Researcher: The target is a cyclophilin-like domain-containing protein from an unclassified Anaerocolumna, possibly just one domain of it: MTFKEALEDDLEVFFNLDEFAEIHIIDGVEMPIIMDEDALEELKVTQDVDYDGIYKSVLLFYAKTSDIGSKPAINALMEIDDNMYKVIGASSNGDVLKIIVGWYED

The starting design, our template, is a 64-residue minibinder: SYEGFTREELEILLRIFEFGENFFRAAYRRAKSRGGDEATLRRLEELIEERSRRAREVRRALAQ

Predicted structure:
């Protein structure tokens, strides 16, 4: 078993459209992503209210690095399902990007 | 077995397997709180245990 094969085997379990992933449109590209409501709630509880201002709409999702291309820069704009967001967090485990985006509402 | 992988590769796999374990534990909690059926909960328990097992094997390989 190669290192690449070990990674691909793990990825297919996560991005299974029958179980965990759903198709969304990100910057005009359809891809499977996983919304994570529980991790988002934990983030809200532990974050300082001065976290680049107070966001009223915050999404936390996972996507394949190969589908996004590279880890997005903080403060970059991202369109998700016809809504505009700003990247407020991004991290990678090597194969999967965890992306946090927010939108200010007045 | 994770023999023959470099230390960098093992560290990546450890992060991936620990991430997967945590992800599926969160999915288990959501399914249980929403009254998920026994087959779904059992599937998630299997995914959790497999990721936990893989992480332990990678940790063992890193420790030498």
């Amino acid at each position: 078993m190669t290192f690449k094969e070990a990674l691909e085997d793990d990825l297919e379990v996560f991005f299974n459209l029958d179980e965990f992933a759903e198709i969304h449109i990100i910057d005009g590209v359809e891809m499977p992503i996983i919304m994570d409501e529980d991790a988002l709630e934990e983030l809200k509880v532990t974050q300082d209210v001065d976290y680049d201002g107070i966001y009223k709409s915050v999404l936390l999702f996972y996507a394949k690095t190969s589908d996004i291309g590279s880890k997005p820069a903080i403060n970059a704009l991202m369109e998700i399902d016809d809504n505009m967001y700003k990247v407020i967090g991004a991290s990678s485990n090597g194969d999967v990007l965890k992306i946090i985006v927010g939108w200010y509402e007045d | 077995s994770y023999e023959g992988f470099t230390r960098e590769e093992l560290e990546i796999l450890l992060r991936i397997f620990e991430f997967g374990e945590n992800f599926f534990r969160a999915a288990y909690r959501r399914a249980k709180s929403r009254g998920g059926d026994e087959a779904t909960l059992r599937r998630l328990e299997e995914l959790i245990e497999e990721r936990s097992r893989r992480a332990r094997e990678v940790r063992r390989a890193l420790a030498q």

Where does it sit?

Modeller: Its first helix lies across the target's F3, F14, I34, Y62 and V96. The second covers target F20 and pairs arginines with target D9, D10 and E19. All structures and binding effects here come from computation, not experiment. A mutant becomes the template only if it is predicted to bind better.

Researcher: Would R15I count as an affinity-maturing replacement?

Modeller: No, it is predicted to erode affinity. R15, on the binder's first helix, only grazes target N93, and isoleucine finds no lasting contact. A branched hydrocarbon may be a poor match for this polar loop, though so small a contact change explains little.

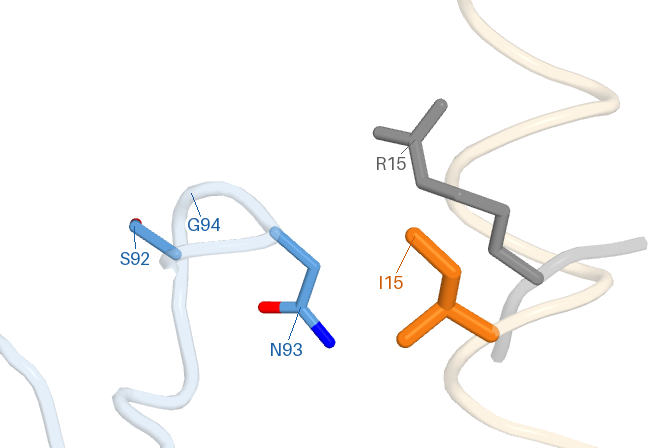
R15I beside target S92, N93 and G94, with the old side chain gray, the new one orange and target residues blue. Here and below, any dashes link polar atoms that lie close in one sampled model; the text counts only contacts that most of the models share.

Researcher: Does I12S/R15S give the target a stronger partner than the template?

Modeller: No, a much weaker one in the prediction, with no reliable placement of the binder. In the template, I12 rests against target F3. Serine probably cannot supply that hydrophobic contact, but R15 changes too, so the blame can't be assigned.

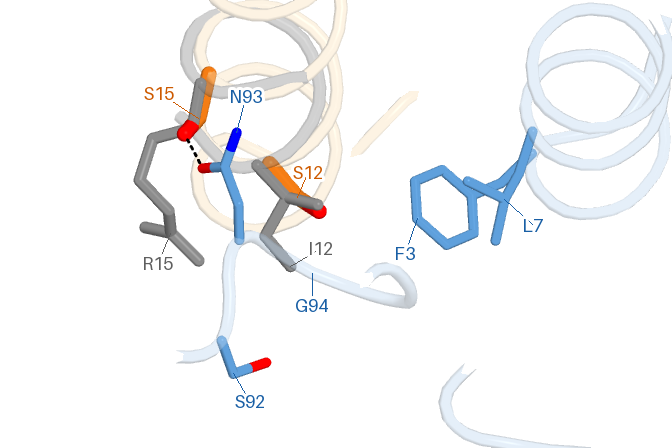
I12S/R15S near target F3, L7, S92 and N93.

Researcher: Would E9Q/F19V hurt how the binder sticks?

Modeller: Yes, it's predicted to hurt badly, and the binding arrangement is again uncertain. In the template, E9 touches target F3, while F19 nestles among target F14, Y62 and V96. Valine may be too short to fill that space, although E9Q also removes a charge and could contribute.

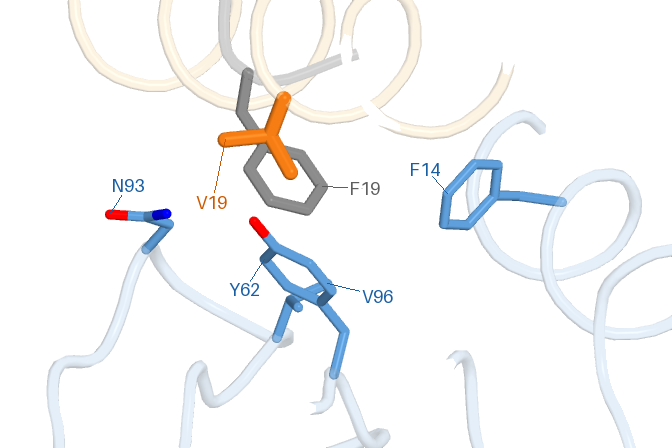
F19V with target F14, Y62, N93 and V96.

Researcher: Does I16M/G20F mature affinity?

Modeller: No, modelled affinity falls. Binder position 16 trades target D10 and N93 for L7 and L11. Binder G20 merely brushes target F14, whereas phenylalanine there meets target D10, L11, F14 and V96. Binder R54 also gains a salt bridge to target D10. The added contacts don't explain the loss; perhaps the ring crowds a spot where the helix needs to lie close.

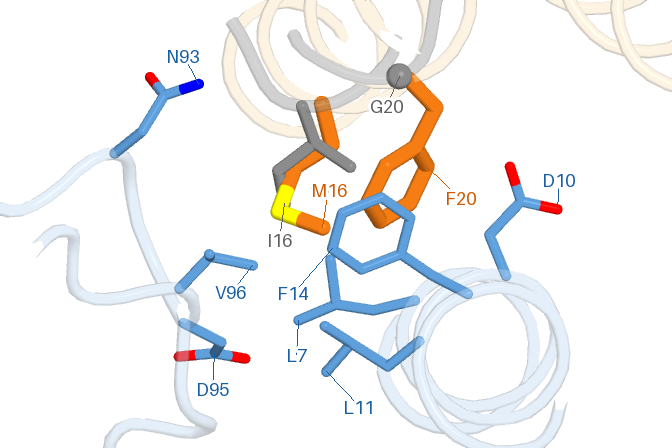
I16M/G20F among target L7, D10, L11, F14, N93 and V96.

Researcher: Is E9I/R51L a stronger partner for the target?

Modeller: No, a weaker one is expected. Position 9 loses target F3, and position 51, on the second helix, gives up a salt bridge to target D10 for a glancing touch on L7. The binder shifts: its F5 and I12 also leave target F3, while its F23 picks up target L11, F15 and V96. That new packing apparently doesn't make up for the losses.

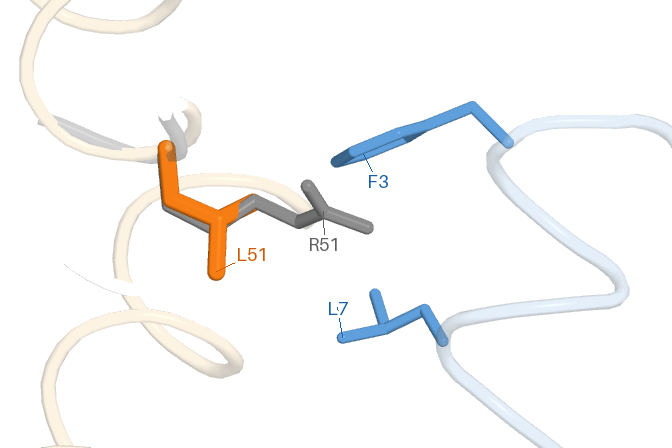
R51L with target F3 and L7, the old binder superimposed on the new pose.

Researcher: Would R15S alone hurt binding?

Modeller: Yes, it's predicted to hurt. Serine skims target N93 much as arginine does, and binder F24 loses target V13. Arginine's charge may help against this acidic target without a direct salt bridge. The drop is smaller than with I12S/R15S, suggesting that I12S adds damage of its own.

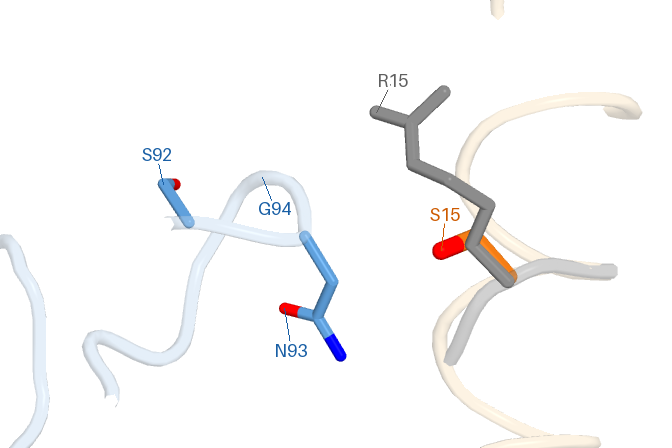
R15S beside target S92, N93 and G94.

Researcher: Would R15F be an affinity-maturing change?

Modeller: No, computed affinity erodes sharply. The ring does settle against target N93, which arginine hardly reaches, so the contacts don't account for the size of the drop. A wholly nonpolar ring may cover the loop's polar groups without offering them a hydrogen bond.

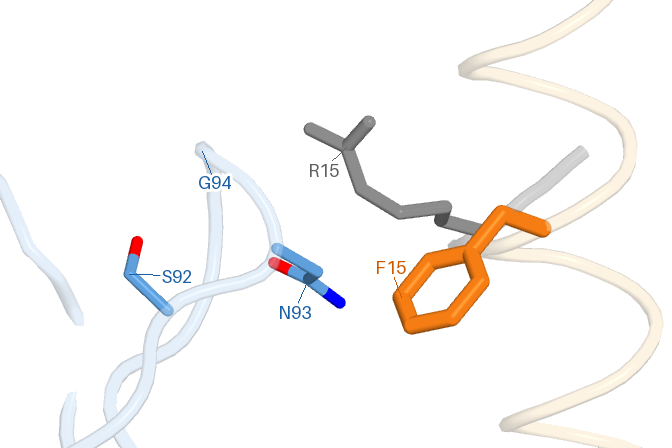
R15F beside target S92, N93 and G94.

Researcher: Does I16S/F24M make a stronger partner?

Modeller: No, about an equivalent one in the model. Position 16 exchanges packing against target D10 and N93 for a hydrogen bond to D10. Methionine at 24 keeps target V13 but loses target F14 and F20. The new bond may offset the lost packing, or both positions may be tolerant. The template stays.

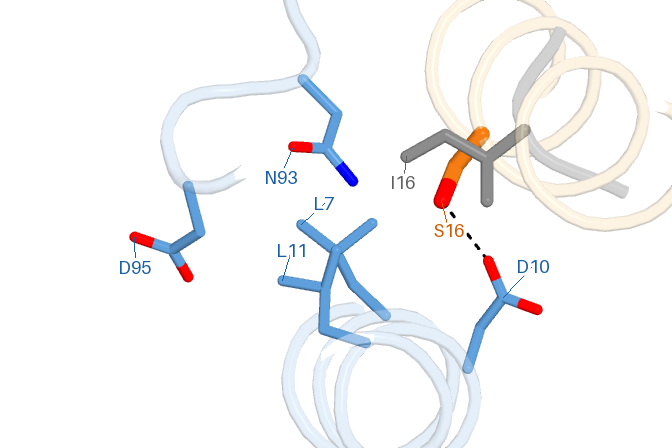
I16S with target L7, D10, L11 and N93.

Researcher: Would L47R hurt the binder's hold?

Modeller: Yes, the prediction is a weaker hold. L47, on the second helix, lies against target F20. Arginine instead forms a salt bridge with target E19, and binder R43 adds packing there. Since R43 already pairs with that glutamate in the template, another positive charge may be worth less than leucine's hydrophobic fit.

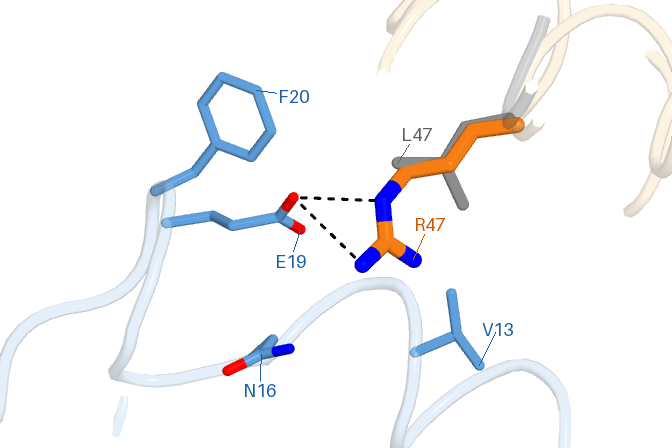
L47R with target V13, N16, E19 and F20.

Researcher: Does R15Q mature affinity?

Modeller: No, predicted affinity declines. Glutamine loses even the faint contact with target N93. Polarity alone seems insufficient here, and as with isoleucine, serine and phenylalanine, the missing positive charge may matter.

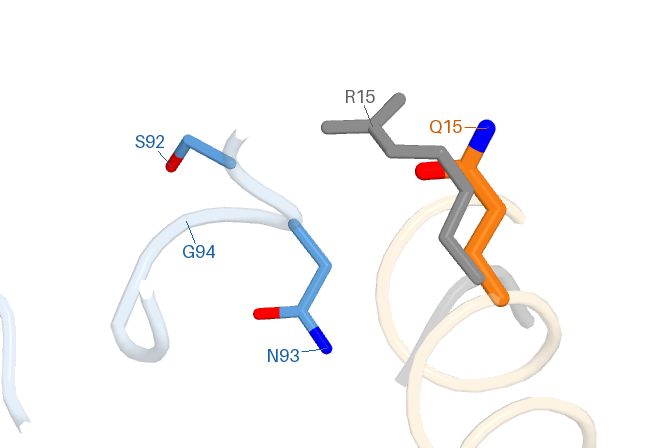
R15Q beside target S92, N93 and G94.

Researcher: Would A26Y give the target a stronger partner?

Modeller: No, it is modelled as a weaker one. A26, on the first helix, has no persistent contact. Tyrosine reaches target I34, D36, L60 and Y62 and hydrogen-bonds to the D36 backbone, while binder F19, F24 and R30 gain contacts too. None of that explains the decline, though fitting so large a ring may carry a cost.

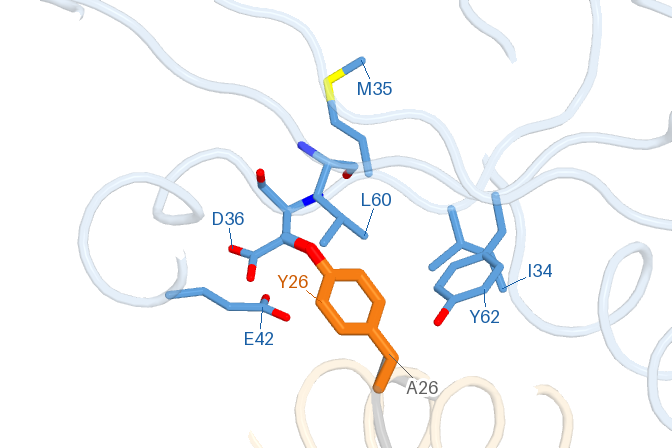
A26Y with target I34, D36, L60 and Y62, the old binder superimposed on the new pose.

Researcher: Would L47Y hurt how the binder sticks?

Modeller: Yes, it's expected to hurt. Tyrosine keeps leucine's contact with target F20, adds target V13 and hydrogen-bonds to target E19, against which binder R43 again packs. So merely touching F20 isn't enough. With arginine also losing, I infer that this position prefers a compact, nonpolar side chain.

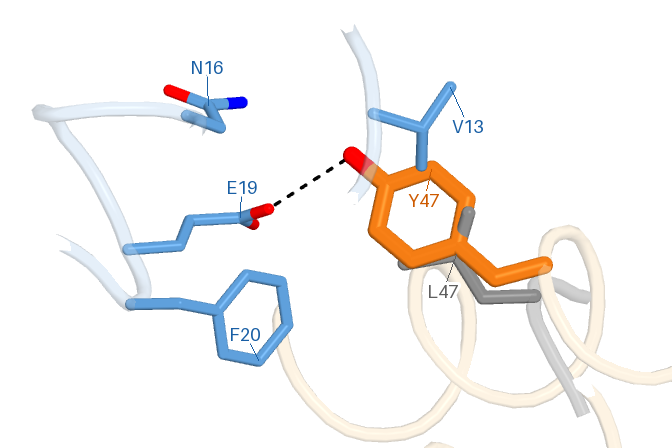
L47Y with target V13, N16, E19 and F20.

Researcher: Would R15Y/S33K be considered affinity-maturing?

Modeller: Yes, it is predicted to mature affinity, and this mutant becomes the template. Where R15 only grazes target N93, Y15 lies against target S92 and hydrogen-bonds to its backbone, which phenylalanine's ring cannot do. S33, late in the first helix, has no steady partner, but K33 forms salt bridges with target E37 and D38. Binder T40 also comes to rest on target F20. Both replacements look chemically suitable, but neither appears alone, so the credit belongs to the pair.

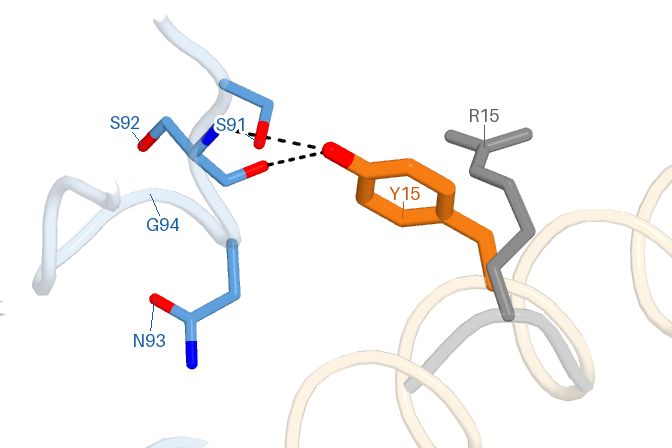
R15Y beside target S91, S92, N93 and G94.

Researcher: Is I12F/K33P a stronger partner than this new template?

Modeller: No, a far weaker one by prediction. F12 keeps isoleucine's contact with target F3 and adds target L7, and binder F17 gains target D10. But P33 loses the salt bridges to target E37 and D38, and proline, lacking a backbone NH, tends to disrupt helices. It is the likelier cause, though the bulkier F12 can't be ruled out.

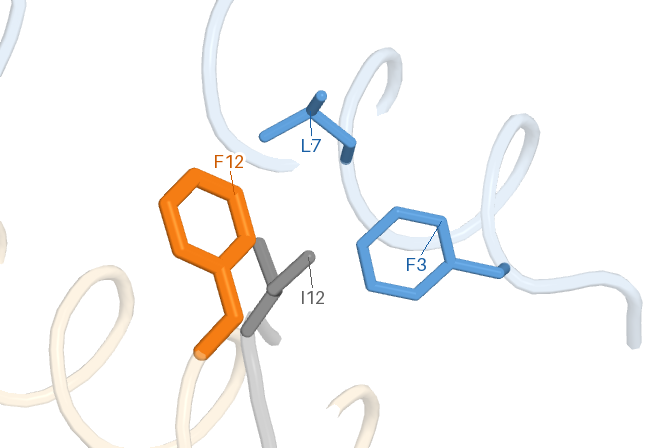
I12F with target F3 and L7.

Researcher: Would F23Y hurt binding?

Modeller: No, likely no real effect in the model, so F23 stays. In the current template it touches target V13, N16, L17, I34 and Y62. Tyrosine keeps L17, I34 and Y62 and exchanges the others for F14 and V96, with some reshuffling elsewhere. Either ring seems to suit this largely hydrophobic patch, and the hydroxyl finds no hydrogen bond to the target.

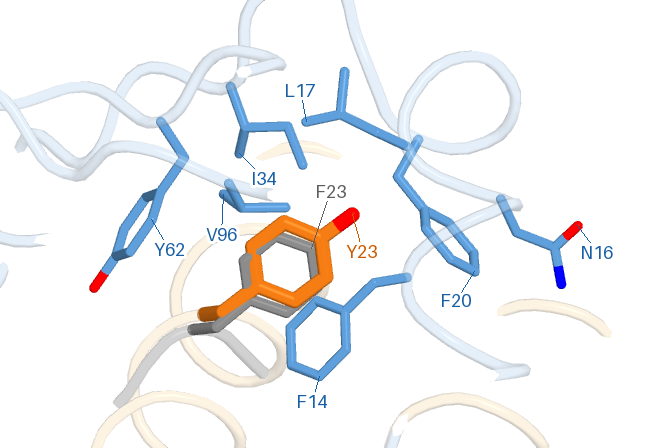
F23Y among target F14, N16, L17, I34, Y62 and V96.

Researcher: Is T40D an affinity-maturing replacement?

Modeller: No, predicted affinity drops steeply. T40, on the second helix, leans on target F20, while aspartate holds no contact. The binder shifts, pulling its Y15 and F19 off target S92, and its F19 and F23 meet target F14 instead. A carboxylate is plausibly unwelcome near an aromatic ring on an already acidic surface.

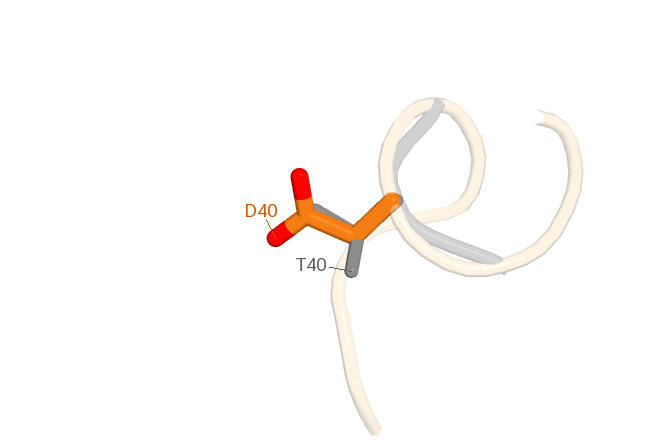
T40D, with the old binder superimposed on the new pose and no target residue near enough to draw.

Researcher: Does R30Q give the target a stronger partner?

Modeller: Yes, a stronger one is predicted, and it becomes the template. In the preceding template, R30 on the first helix forms a salt bridge with target E22. Glutamine hydrogen-bonds to the backbone of target F20 and M35 and packs against target E22 and I34, though binder I16 loses target D10. An amide can both donate and accept hydrogen bonds, which probably suits this backbone better than a long, charged side chain.

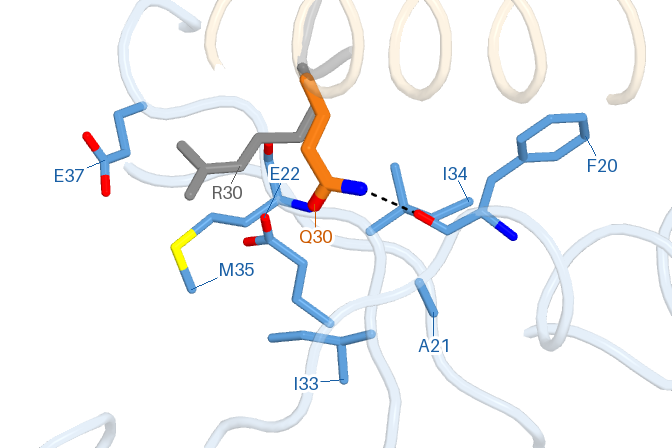
R30Q with target F20, E22, I34 and M35.

Researcher: Would I12V/F19R hurt how the binder sticks?

Modeller: Yes, it's predicted to hurt a great deal. V12 still touches target F3. F19 sits among target Y62, S92, N93, V96 and K98, but arginine keeps only N93 and forms a salt bridge with target D10. Binder Y15 loses its hydrogen bond to target S92, and new contacts from binder F24, R34 and R43 evidently don't compensate. Vacating the ring's site seems the main cost, as it may be with F19V, though neither replacement is isolated.

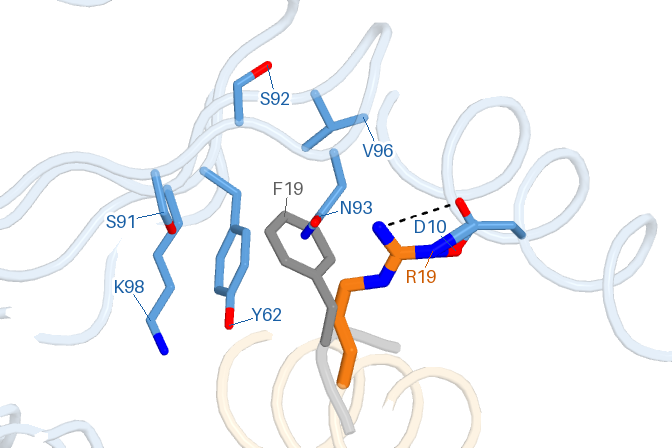
F19R with target D10, Y62, S92, N93, V96 and K98.

Researcher: Which design is best overall?

Modeller: The one carrying R15Y/R30Q/S33K, which has a confidently modelled interface and is predicted to bind far better than the start: SYEGFTREELEILLYIFEFGENFFRAAYRQAKKRGGDEATLRRLEELIEERSRRAREVRRALAQ

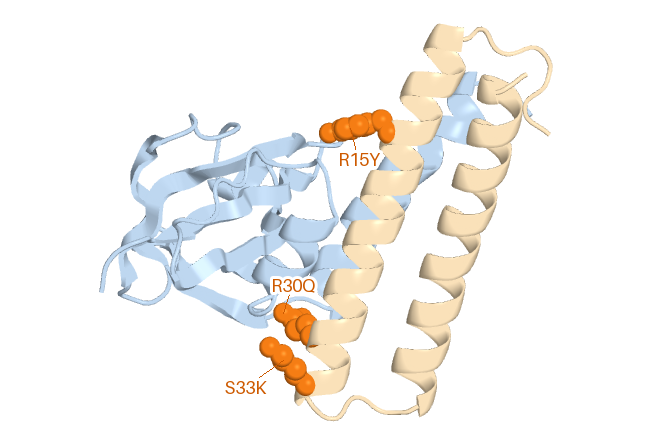
The final complex, with the target pale blue, the binder pale orange and side chains that differ from the start as orange spheres.

Researcher: What does this target want from a binder?

Modeller: The predictions favor a hydrophobic core with well-placed polar groups around it. On the binder's first helix, that means F5, I12 and L13 around target F3, phenylalanine at 19 against target Y62 and V96, and phenylalanine or tyrosine at 23 against target L17, I34 and Y62. On the second, compact, uncharged T40 and L44 cover target F20, and leucine is preferred at 47.

Around that core, they favor glutamine at binder position 30 for the backbone of target F20 and M35. They also favor, as a pair, Y15 for the target S92 backbone and K33 for target E37 and D38. Binder R43, R51 and R54 complement the target's acidic D9, E12 and E19.

They argue against aspartate at binder position 40, larger polar side chains at 47, tyrosine at 26, and isoleucine, serine, glutamine or especially phenylalanine at 15. Less certainly, since these come with other replacements, avoid serine at 12, losing the ring at 19, a ring at 20, leucine at 51 and proline at 33. Extra contacts or salt bridges alone are no guarantee of better predicted binding.